The tip component of type 1 pili from Pseudomonadota poses a problem of mixed chemistry. The site in question spans helices, strands and loops, and its few hydrophobic side chains lie among many acidic groups and some basic ones. A binder has to cover the nonpolar patches without leaving the neighbouring charges stranded.

The target sequence is: MKVSDLIPNWEKTSGHQSLTSQFTVDLPPYEAARIHALAQMYSDKSPENIIHDLIIAALNELETTMPYVPGYNVISKDETGEPIYDDIGPSPLYRALTKKLLSTASA

The starting design, a helical minibinder of 83 residues, is: MSEEERKEYFKEIKNSFANLVIRNGDDADDLIEIIAHIYREADRYKFSKEEYQELYQFLKKYAEQYKDKKLLEFLEELYRKRQ

This is the structural model for those sequences.
Amino acid sequence: MKVSDLIPNWEKTSGHQSLTSQFTVDLPPYEAARIHALAQMYSDKSPENIIHDLIIAALNELETTMPYVPGYNVISKDETGEPIYDDIGPSPLYRALTKKLLSTASA
Amino acid sequence: MSEEERKEYFKEIKNSFANLVIRNGDDADDLIEIIAHIYREADRYKFSKEEYQELYQFLKKYAEQYKDKKLLEFLEELYRKRQ
Repeated sequence: MKVSDLIPNWEKTSGHQSLTSQFTVDLPPYEAARIHALAQMYSDKSPENIIHDLIIAALNELETTMPYVPGYNVISKDETGEPIYDDIGPSPLYRALTKKLLSTASA
Repeated sequence: MSEEERKEYFKEIKNSFANLVIRNGDDADDLIEIIAHIYREADRYKFSKEEYQELYQFLKKYAEQYKDKKLLEFLEELYRKRQ
């Protein structure tokens, strides 16, 4: 989401209103200290803001580590005519589940 | 990193995108998220400006088929930030 502008974001609230979810987690002392240190270094950031940003970044990075795993079925061809095989790895399932859960949560 | 490794990564990104679009790209909002993911992969591989231009042309062909102004503006913004 982003990204582009404030006013379109307000205009879209009638459709897909996101709700924040809360989780309670116990962090090991070292990780808690790292978060508090960052909050002291960047005074405009609360520990909660830092955790929020870090989780989004970590999930984005995790997604990029999900391998494309070519299966045996050709689903398309690229611009040079090379076959594109079905992805039997985790990315398509992860995206489908994420979309389903997001839709269920906003209901 | 060798030239051959970079070409392989570019091919993998294109294959991943095509799969996600075909299987998970029901509307323009889906494509916005898929494109965001693809740019994060390209950033991880440290694409050059020339590689980002090639990626942009590839993604634009798919994005135009959705005929959605917000999607095209999003794609343009991602490309511009990497030039």

All structures and binding effects described here, however plausible, come from computation rather than measurement. Each step makes substitutions in the incumbent, the best binder so far.

Step 1 evaluates Leu20Ile/His37Val/Arg40Leu/Phe74Asn, which is predicted to bind far more weakly than the incumbent. No reliable complex emerges. In the starting design, these positions meet the target's Ser91 and Pro92, Glu63, Asn60 and Val3. Leucine cannot keep Arg40's salt bridge to target Glu63, but any of the substitutions could be responsible.

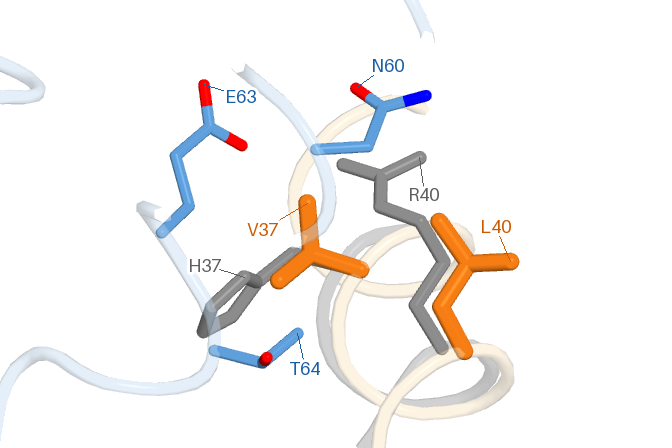
His37Val and Arg40Leu are overlaid on the earlier complex near target Asn60, Glu63 and Thr64, with old side chains gray, new ones orange and target residues blue. Here and below, any dashes link polar atoms that lie close in one sampled model; a bond that most other predictions lack is treated as absent in the text.

With Arg23Lys, the step 2 binder likely ranks far below the incumbent. Arg23, on the first helix, forms a salt bridge with target Asp86, hydrogen-bonds to the Asp87 backbone and rests against Pro92. Lysine keeps the charge, yet this variant cannot be placed with confidence, so no new contacts are available to explain the loss.

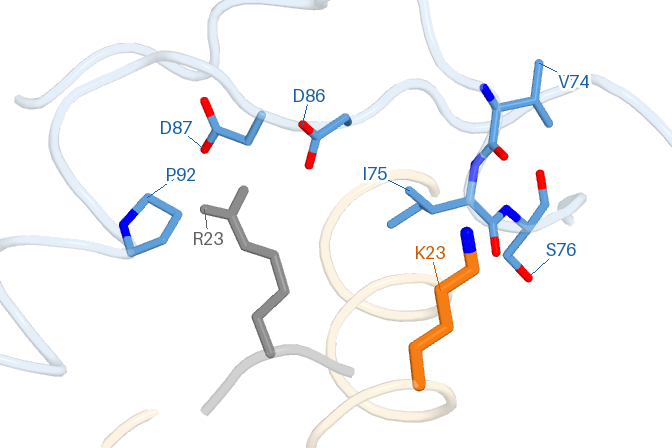
Arg23Lys is overlaid on the earlier complex near target Asp86, Asp87 and Pro92.

For Asn15Tyr/Asp30Tyr/Glu33Gln/Ile34Tyr, step 3 computes much weaker binding. The binding mode becomes uncertain. The original side chains touch the target's Tyr68 and Ile84, Lys99, Met1 and Arg95, respectively. The new rings may crowd the interface, and Asp30's salt bridge to target Lys99 is no longer possible, but these effects cannot be separated.

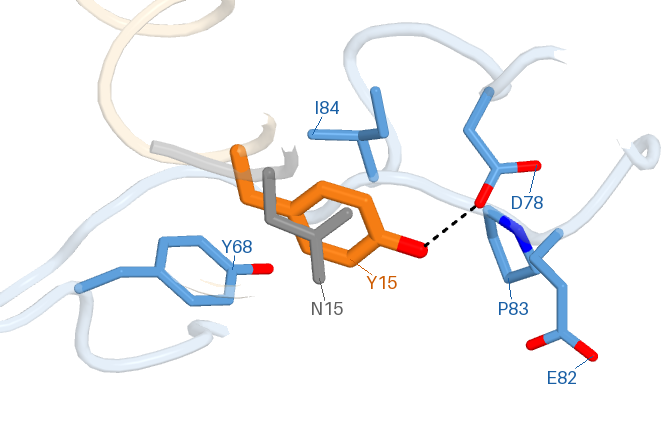
Asn15Tyr is shown with target Tyr68, Glu82 and Ile84.

In step 4, His37Leu/Gln65Gly sharply weakens predicted binding. Again there is no dependable complex. His37, on the second helix, lies against target Glu63, whose carboxylate would make a poor neighbour for leucine. Binder Gln65 has no lasting target contact, but glycine could loosen the third helix. Either explanation is possible.

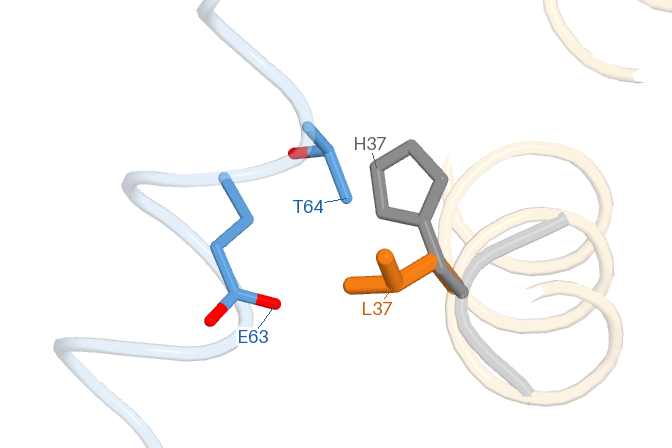
His37Leu is overlaid on the earlier complex beside target Glu63 and Thr64.

Step 5 evaluates Ala18Val/Asn24Phe/Glu41Lys/Lys61Arg, which is predicted to bind more strongly and becomes the incumbent. Where Asn24 touches only target Arg95, Phe24 spreads across Pro92, Arg95 and Ala96, whose nonpolar carbons suit an aromatic ring. Lys41 keeps the contact with target Thr64 and adds hydrogen bonds to the backbone of Thr64 and Met66, while bringing positive charge to an acidic region. Val18 stays on target Ile84, and binder Arg61 makes no consistent contact.

The gain comes even though binder Asp30 lets go of target Lys99, Leu20 leaves target Pro92, and Glu33 approaches the like charge of target Glu63. Phe24 and Lys41 are plausible contributors, but neither is tested alone.

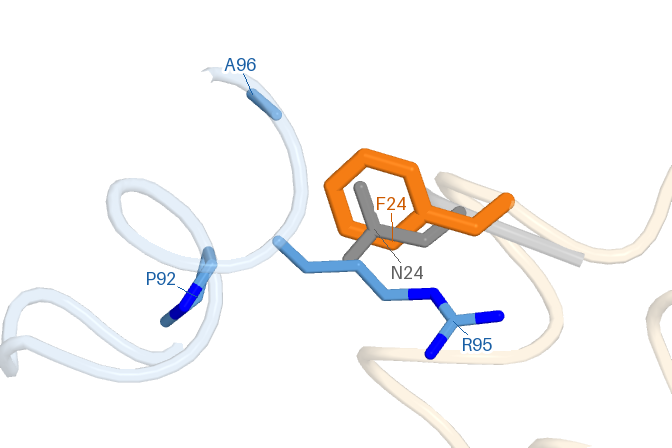
Asn24Phe is shown with target Pro92, Arg95 and Ala96.

With Glu12Ala/Asn15Trp/Phe24Lys/Glu33Met, the step 6 binder likely ranks below the incumbent. Ala12 still touches target Tyr68, and Trp15 adds Glu82 to its position's target contacts. Lys24, however, gives up target Pro92 and Arg95, retaining Ala96 and making a backbone hydrogen bond with Lys99. Met33 sheds the repulsion from target Glu63 but also a salt bridge to Arg95, and binder Lys14 loses target Glu79. These losses may outweigh the added contacts.

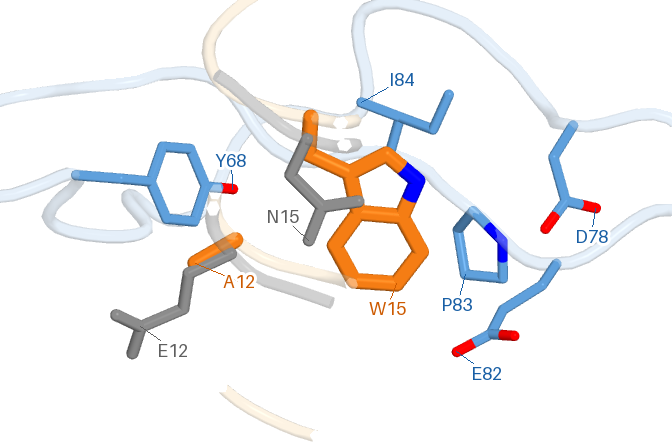
Asn15Trp and Glu12Ala are shown with target Tyr68, Glu82 and Ile84.

For Ile22Lys, step 7 computes far weaker binding. Binder Ile22 sits against Ile75 on a target strand, and with lysine the complex is no longer well defined. The likely reason is that a flexible, charged side chain cannot replace this hydrophobic pairing, even on an acidic target.

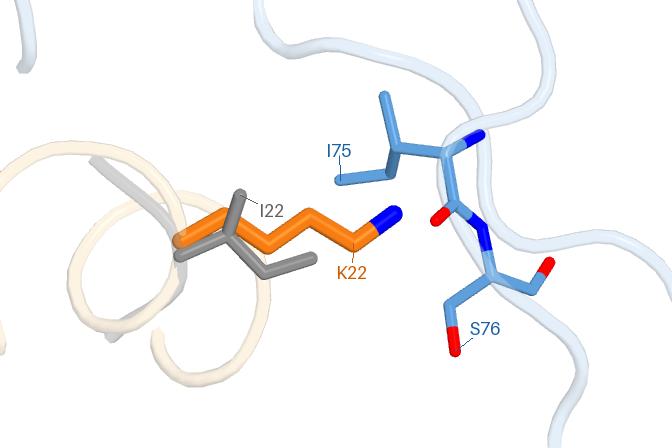
Ile22Lys is overlaid on the earlier complex beside target Ile75 and Ser76.

In step 8, Arg44His weakens predicted binding. The incumbent's Arg44 both touches and hydrogen-bonds to target Thr64. Histidine still touches it but bonds to target Glu61 instead, while binder Asp26 loses its salt bridge to target Lys99. A shorter, mostly neutral side chain probably suits this acidic helix less well.

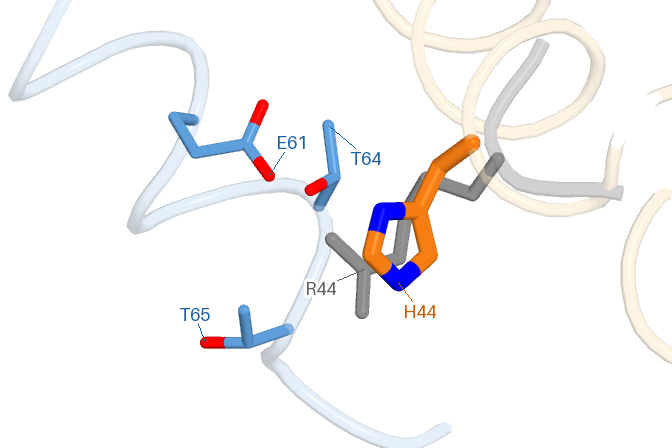
Arg44His is shown with target Glu61, Thr64 and Thr65.

Step 9 evaluates Phe58Thr, which is predicted to bind more strongly and is carried forward. Phe58, on the third helix, only grazes target Glu79, and threonine has no persistent contact. Near target Lys2, both a repulsion from binder Arg82 and a salt bridge from binder Asp43 disappear. The contacts do not explain the gain.

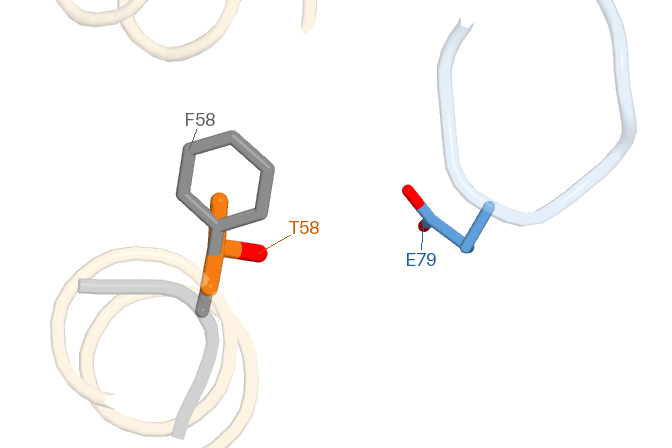
Phe58Thr is shown with target Glu79.

With Glu12Met/Asn19His/Glu33Arg/Arg40Ile, the step 10 binder likely ranks far below the incumbent. It finds no convincing placement. Binder Asn19 nestles against target Ile75, Asp86 and Asp87 and hydrogen-bonds to the backbone of Tyr85 and Asp87, an arrangement histidine may not reproduce. Arg33 also turns a partner of target Arg95 into a like charge, and the contacts with target Tyr68 and Asn60 may suffer, so the cause is unresolved.

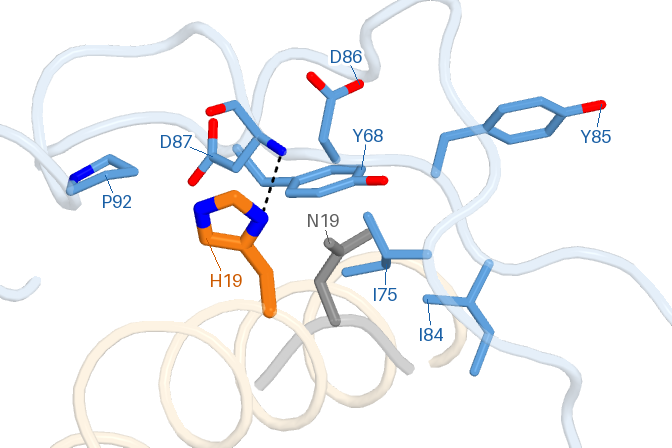
Asn19His is shown with target Ile75, Tyr85, Asp86 and Asp87.

For Asn19Gln, step 11 computes much weaker binding. Glutamine offers the same amide one carbon further out, yet the complex becomes uncertain. This suggests that the hydrogen bonds to the target backbone at Tyr85 and Asp87 depend on exact reach as well as chemistry.

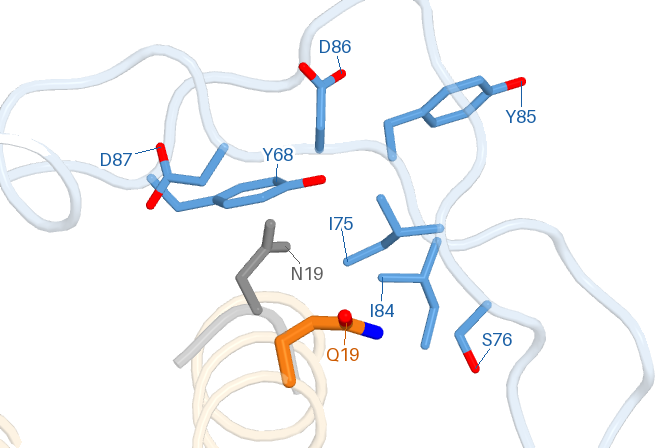
Asn19Gln is overlaid on the earlier complex near target Ile75, Tyr85, Asp86 and Asp87.

In step 12, Leu31Val leaves predicted binding about as it is, and the incumbent stays. Neither side chain at this second-helix position engages the target consistently. Binder Leu20 slips off target Arg95 at little apparent cost.

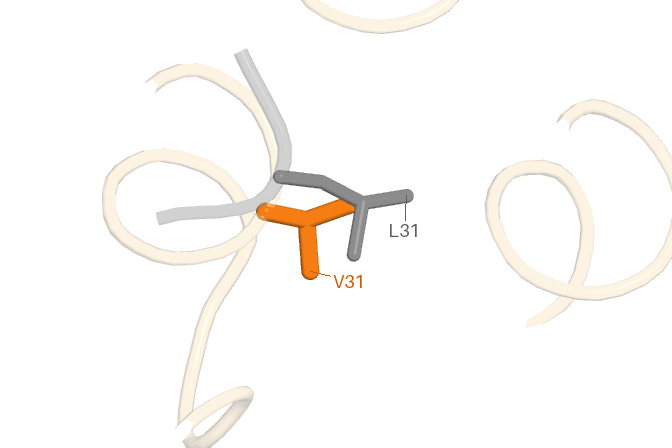
Leu31Val is shown with no target residue near enough to draw.

Step 13 evaluates Glu12Trp/Leu20His, which is predicted to bind more weakly. Trp12 touches target Tyr68 just as glutamate does, while His20 keeps target Arg95 and adds a hydrogen bond to Ser91. Target Lys99 exchanges its salt bridge with binder Asp26 for one with Asp30 and gains a backbone hydrogen bond with Phe24. Nothing here clearly accounts for the decline.

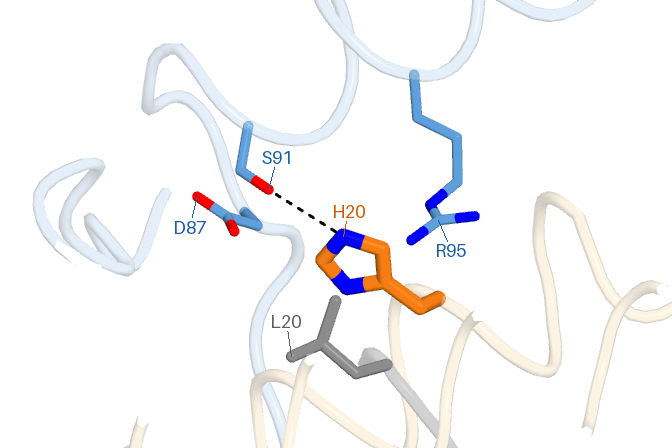
Leu20His is shown with target Asp87, Ser91 and Arg95.

With Glu12Asp/Arg23Lys, the step 14 binder likely ranks above the incumbent, which it replaces. Asp12 stays on target Tyr68. By this stage Arg23 lacks its original salt bridge to target Asp86. Lys23 restores it and keeps the hydrogen bond to the Asp87 backbone, though it leaves Pro92. Because Arg23Lys alone fares so badly in step 2, its effect seems to depend on context, whether Asp12 or the substitutions adopted in between.

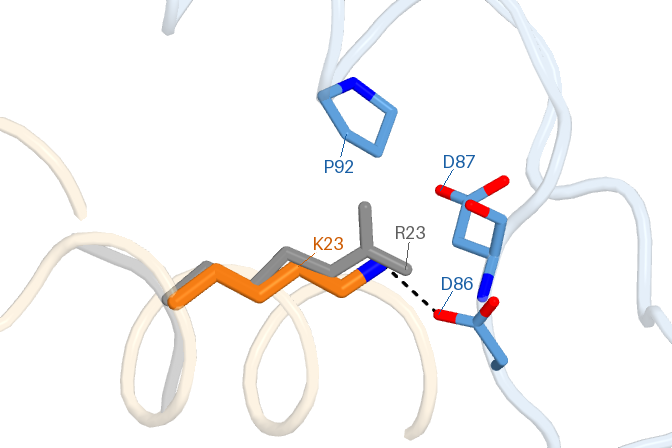
Arg23Lys is shown with target Asp86, Asp87 and Pro92.

For Ser16Arg/Asn19Phe/Leu20Glu/Phe24Leu, step 15 computes far weaker binding. Arg16 settles on target Tyr68, Glu20 hydrogen-bonds to target Ser91, and binder Arg40 pairs with target Glu63. Phe19 fills asparagine's place and reaches target Pro92, but cannot make the backbone hydrogen bonds. Leu24 keeps target Pro92 and gains a backbone bond with Lys99 while losing Arg95 and Ala96. Binder Lys23 also loses both its polar links. Disruption around target Asp86 and Asp87 is a plausible cause, though no single substitution can be blamed.

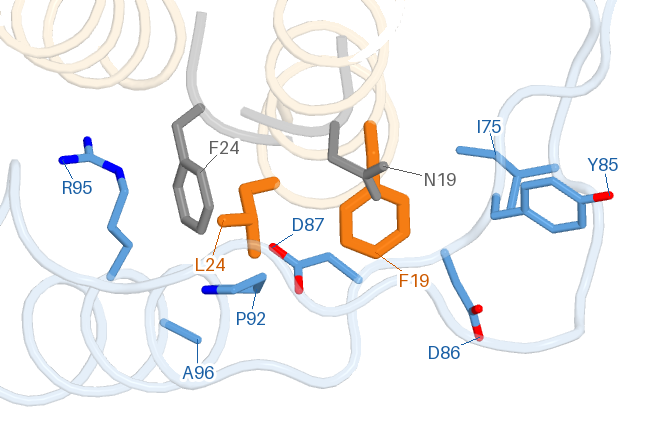
Asn19Phe and Phe24Leu are shown with target Ile75, Asp86, Asp87, Pro92, Arg95 and Ala96.

In step 16, Ile22Lys, now made in the current incumbent, greatly weakens predicted binding. As in step 7, no trustworthy complex forms. The same result in two backgrounds supports the inference that target Ile75 needs a hydrophobic partner.

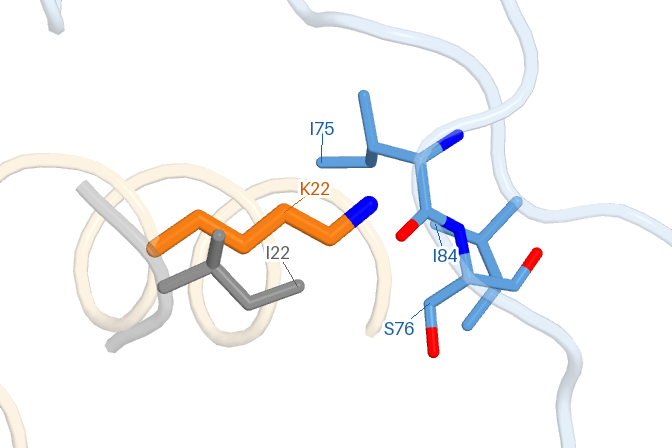
Ile22Lys is overlaid on the earlier complex near target Ile75, Ser76 and Ile84.

Step 17 evaluates Asn19Leu, which is predicted to bind far more weakly. Leucine is close to asparagine in size but has no amide to offer the backbone of target Tyr85 and Asp87, and the binder's placement is again unresolved. Taken with glutamine's result, this suggests the position needs both short reach and hydrogen bonding.

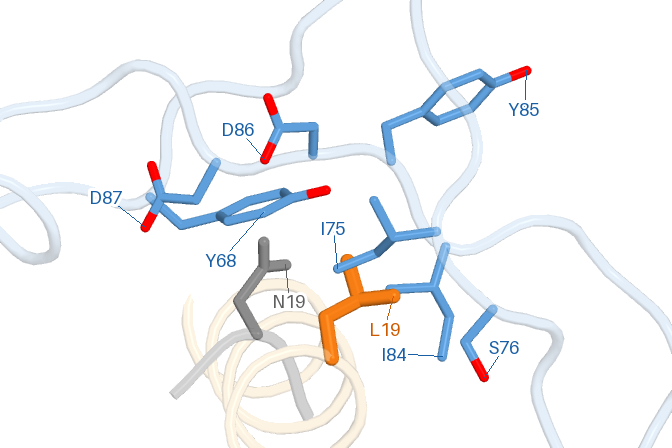
Asn19Leu is overlaid on the earlier complex near target Ile75, Tyr85, Asp86 and Asp87.

The best design overall is that of step 14, carrying Glu12Asp/Ala18Val/Arg23Lys/Asn24Phe/Glu41Lys/Phe58Thr/Lys61Arg. It has a confidently modelled interface and is predicted to bind far better than the start.

Its sequence is: MSEEERKEYFKDIKNSFVNLVIKFGDDADDLIEIIAHIYRKADRYKFSKEEYQELYQTLKRYAEQYKDKKLLEFLEELYRKRQ

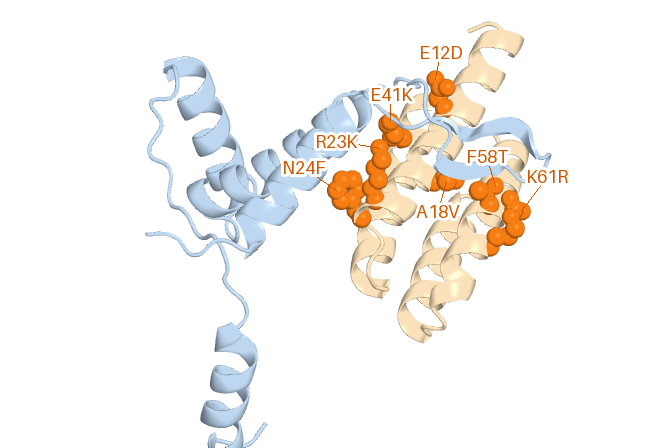
The final complex shows the target in pale blue and the binder in pale orange, with side chains that differ from the start as orange spheres.

The predictions favor a binder anchored by its first helix, with Asn19 bonded to the target backbone at Tyr85 and Asp87 and hydrophobic Ile22 against target Ile75. These positions have the clearest support from single substitutions. Beside them, the best design places Asn15 and Val18 on target Ile84, aromatic Phe24 across target Pro92, Arg95 and Ala96, and a positive side chain at position 23 by target Asp86, though the choice of lysine or arginine depends on context.

Around that core, the predictions favor complementary charge. The binder's Lys41 and Arg44 face the target's acidic helix around Glu61 and Thr64, with His37 and Arg40 alongside. In the final model, binder Lys11 pairs with target Glu82, Lys14 and Arg61 with target Glu79, Asp26 with target Lys99, and Glu33 with target Arg95. Binder Glu33 and Glu54 remain near like charges, and threonine at 58 is preferred to phenylalanine for unclear reasons.

The changes to avoid are lengthening Asn19 or removing its amide, putting lysine at 22, and replacing Arg44 with histidine. Aliphatic residues at 37 and 40 also look risky, although they appear only in combinations. Throughout, extra bulk or an added hydrogen bond is no guarantee of better predicted binding.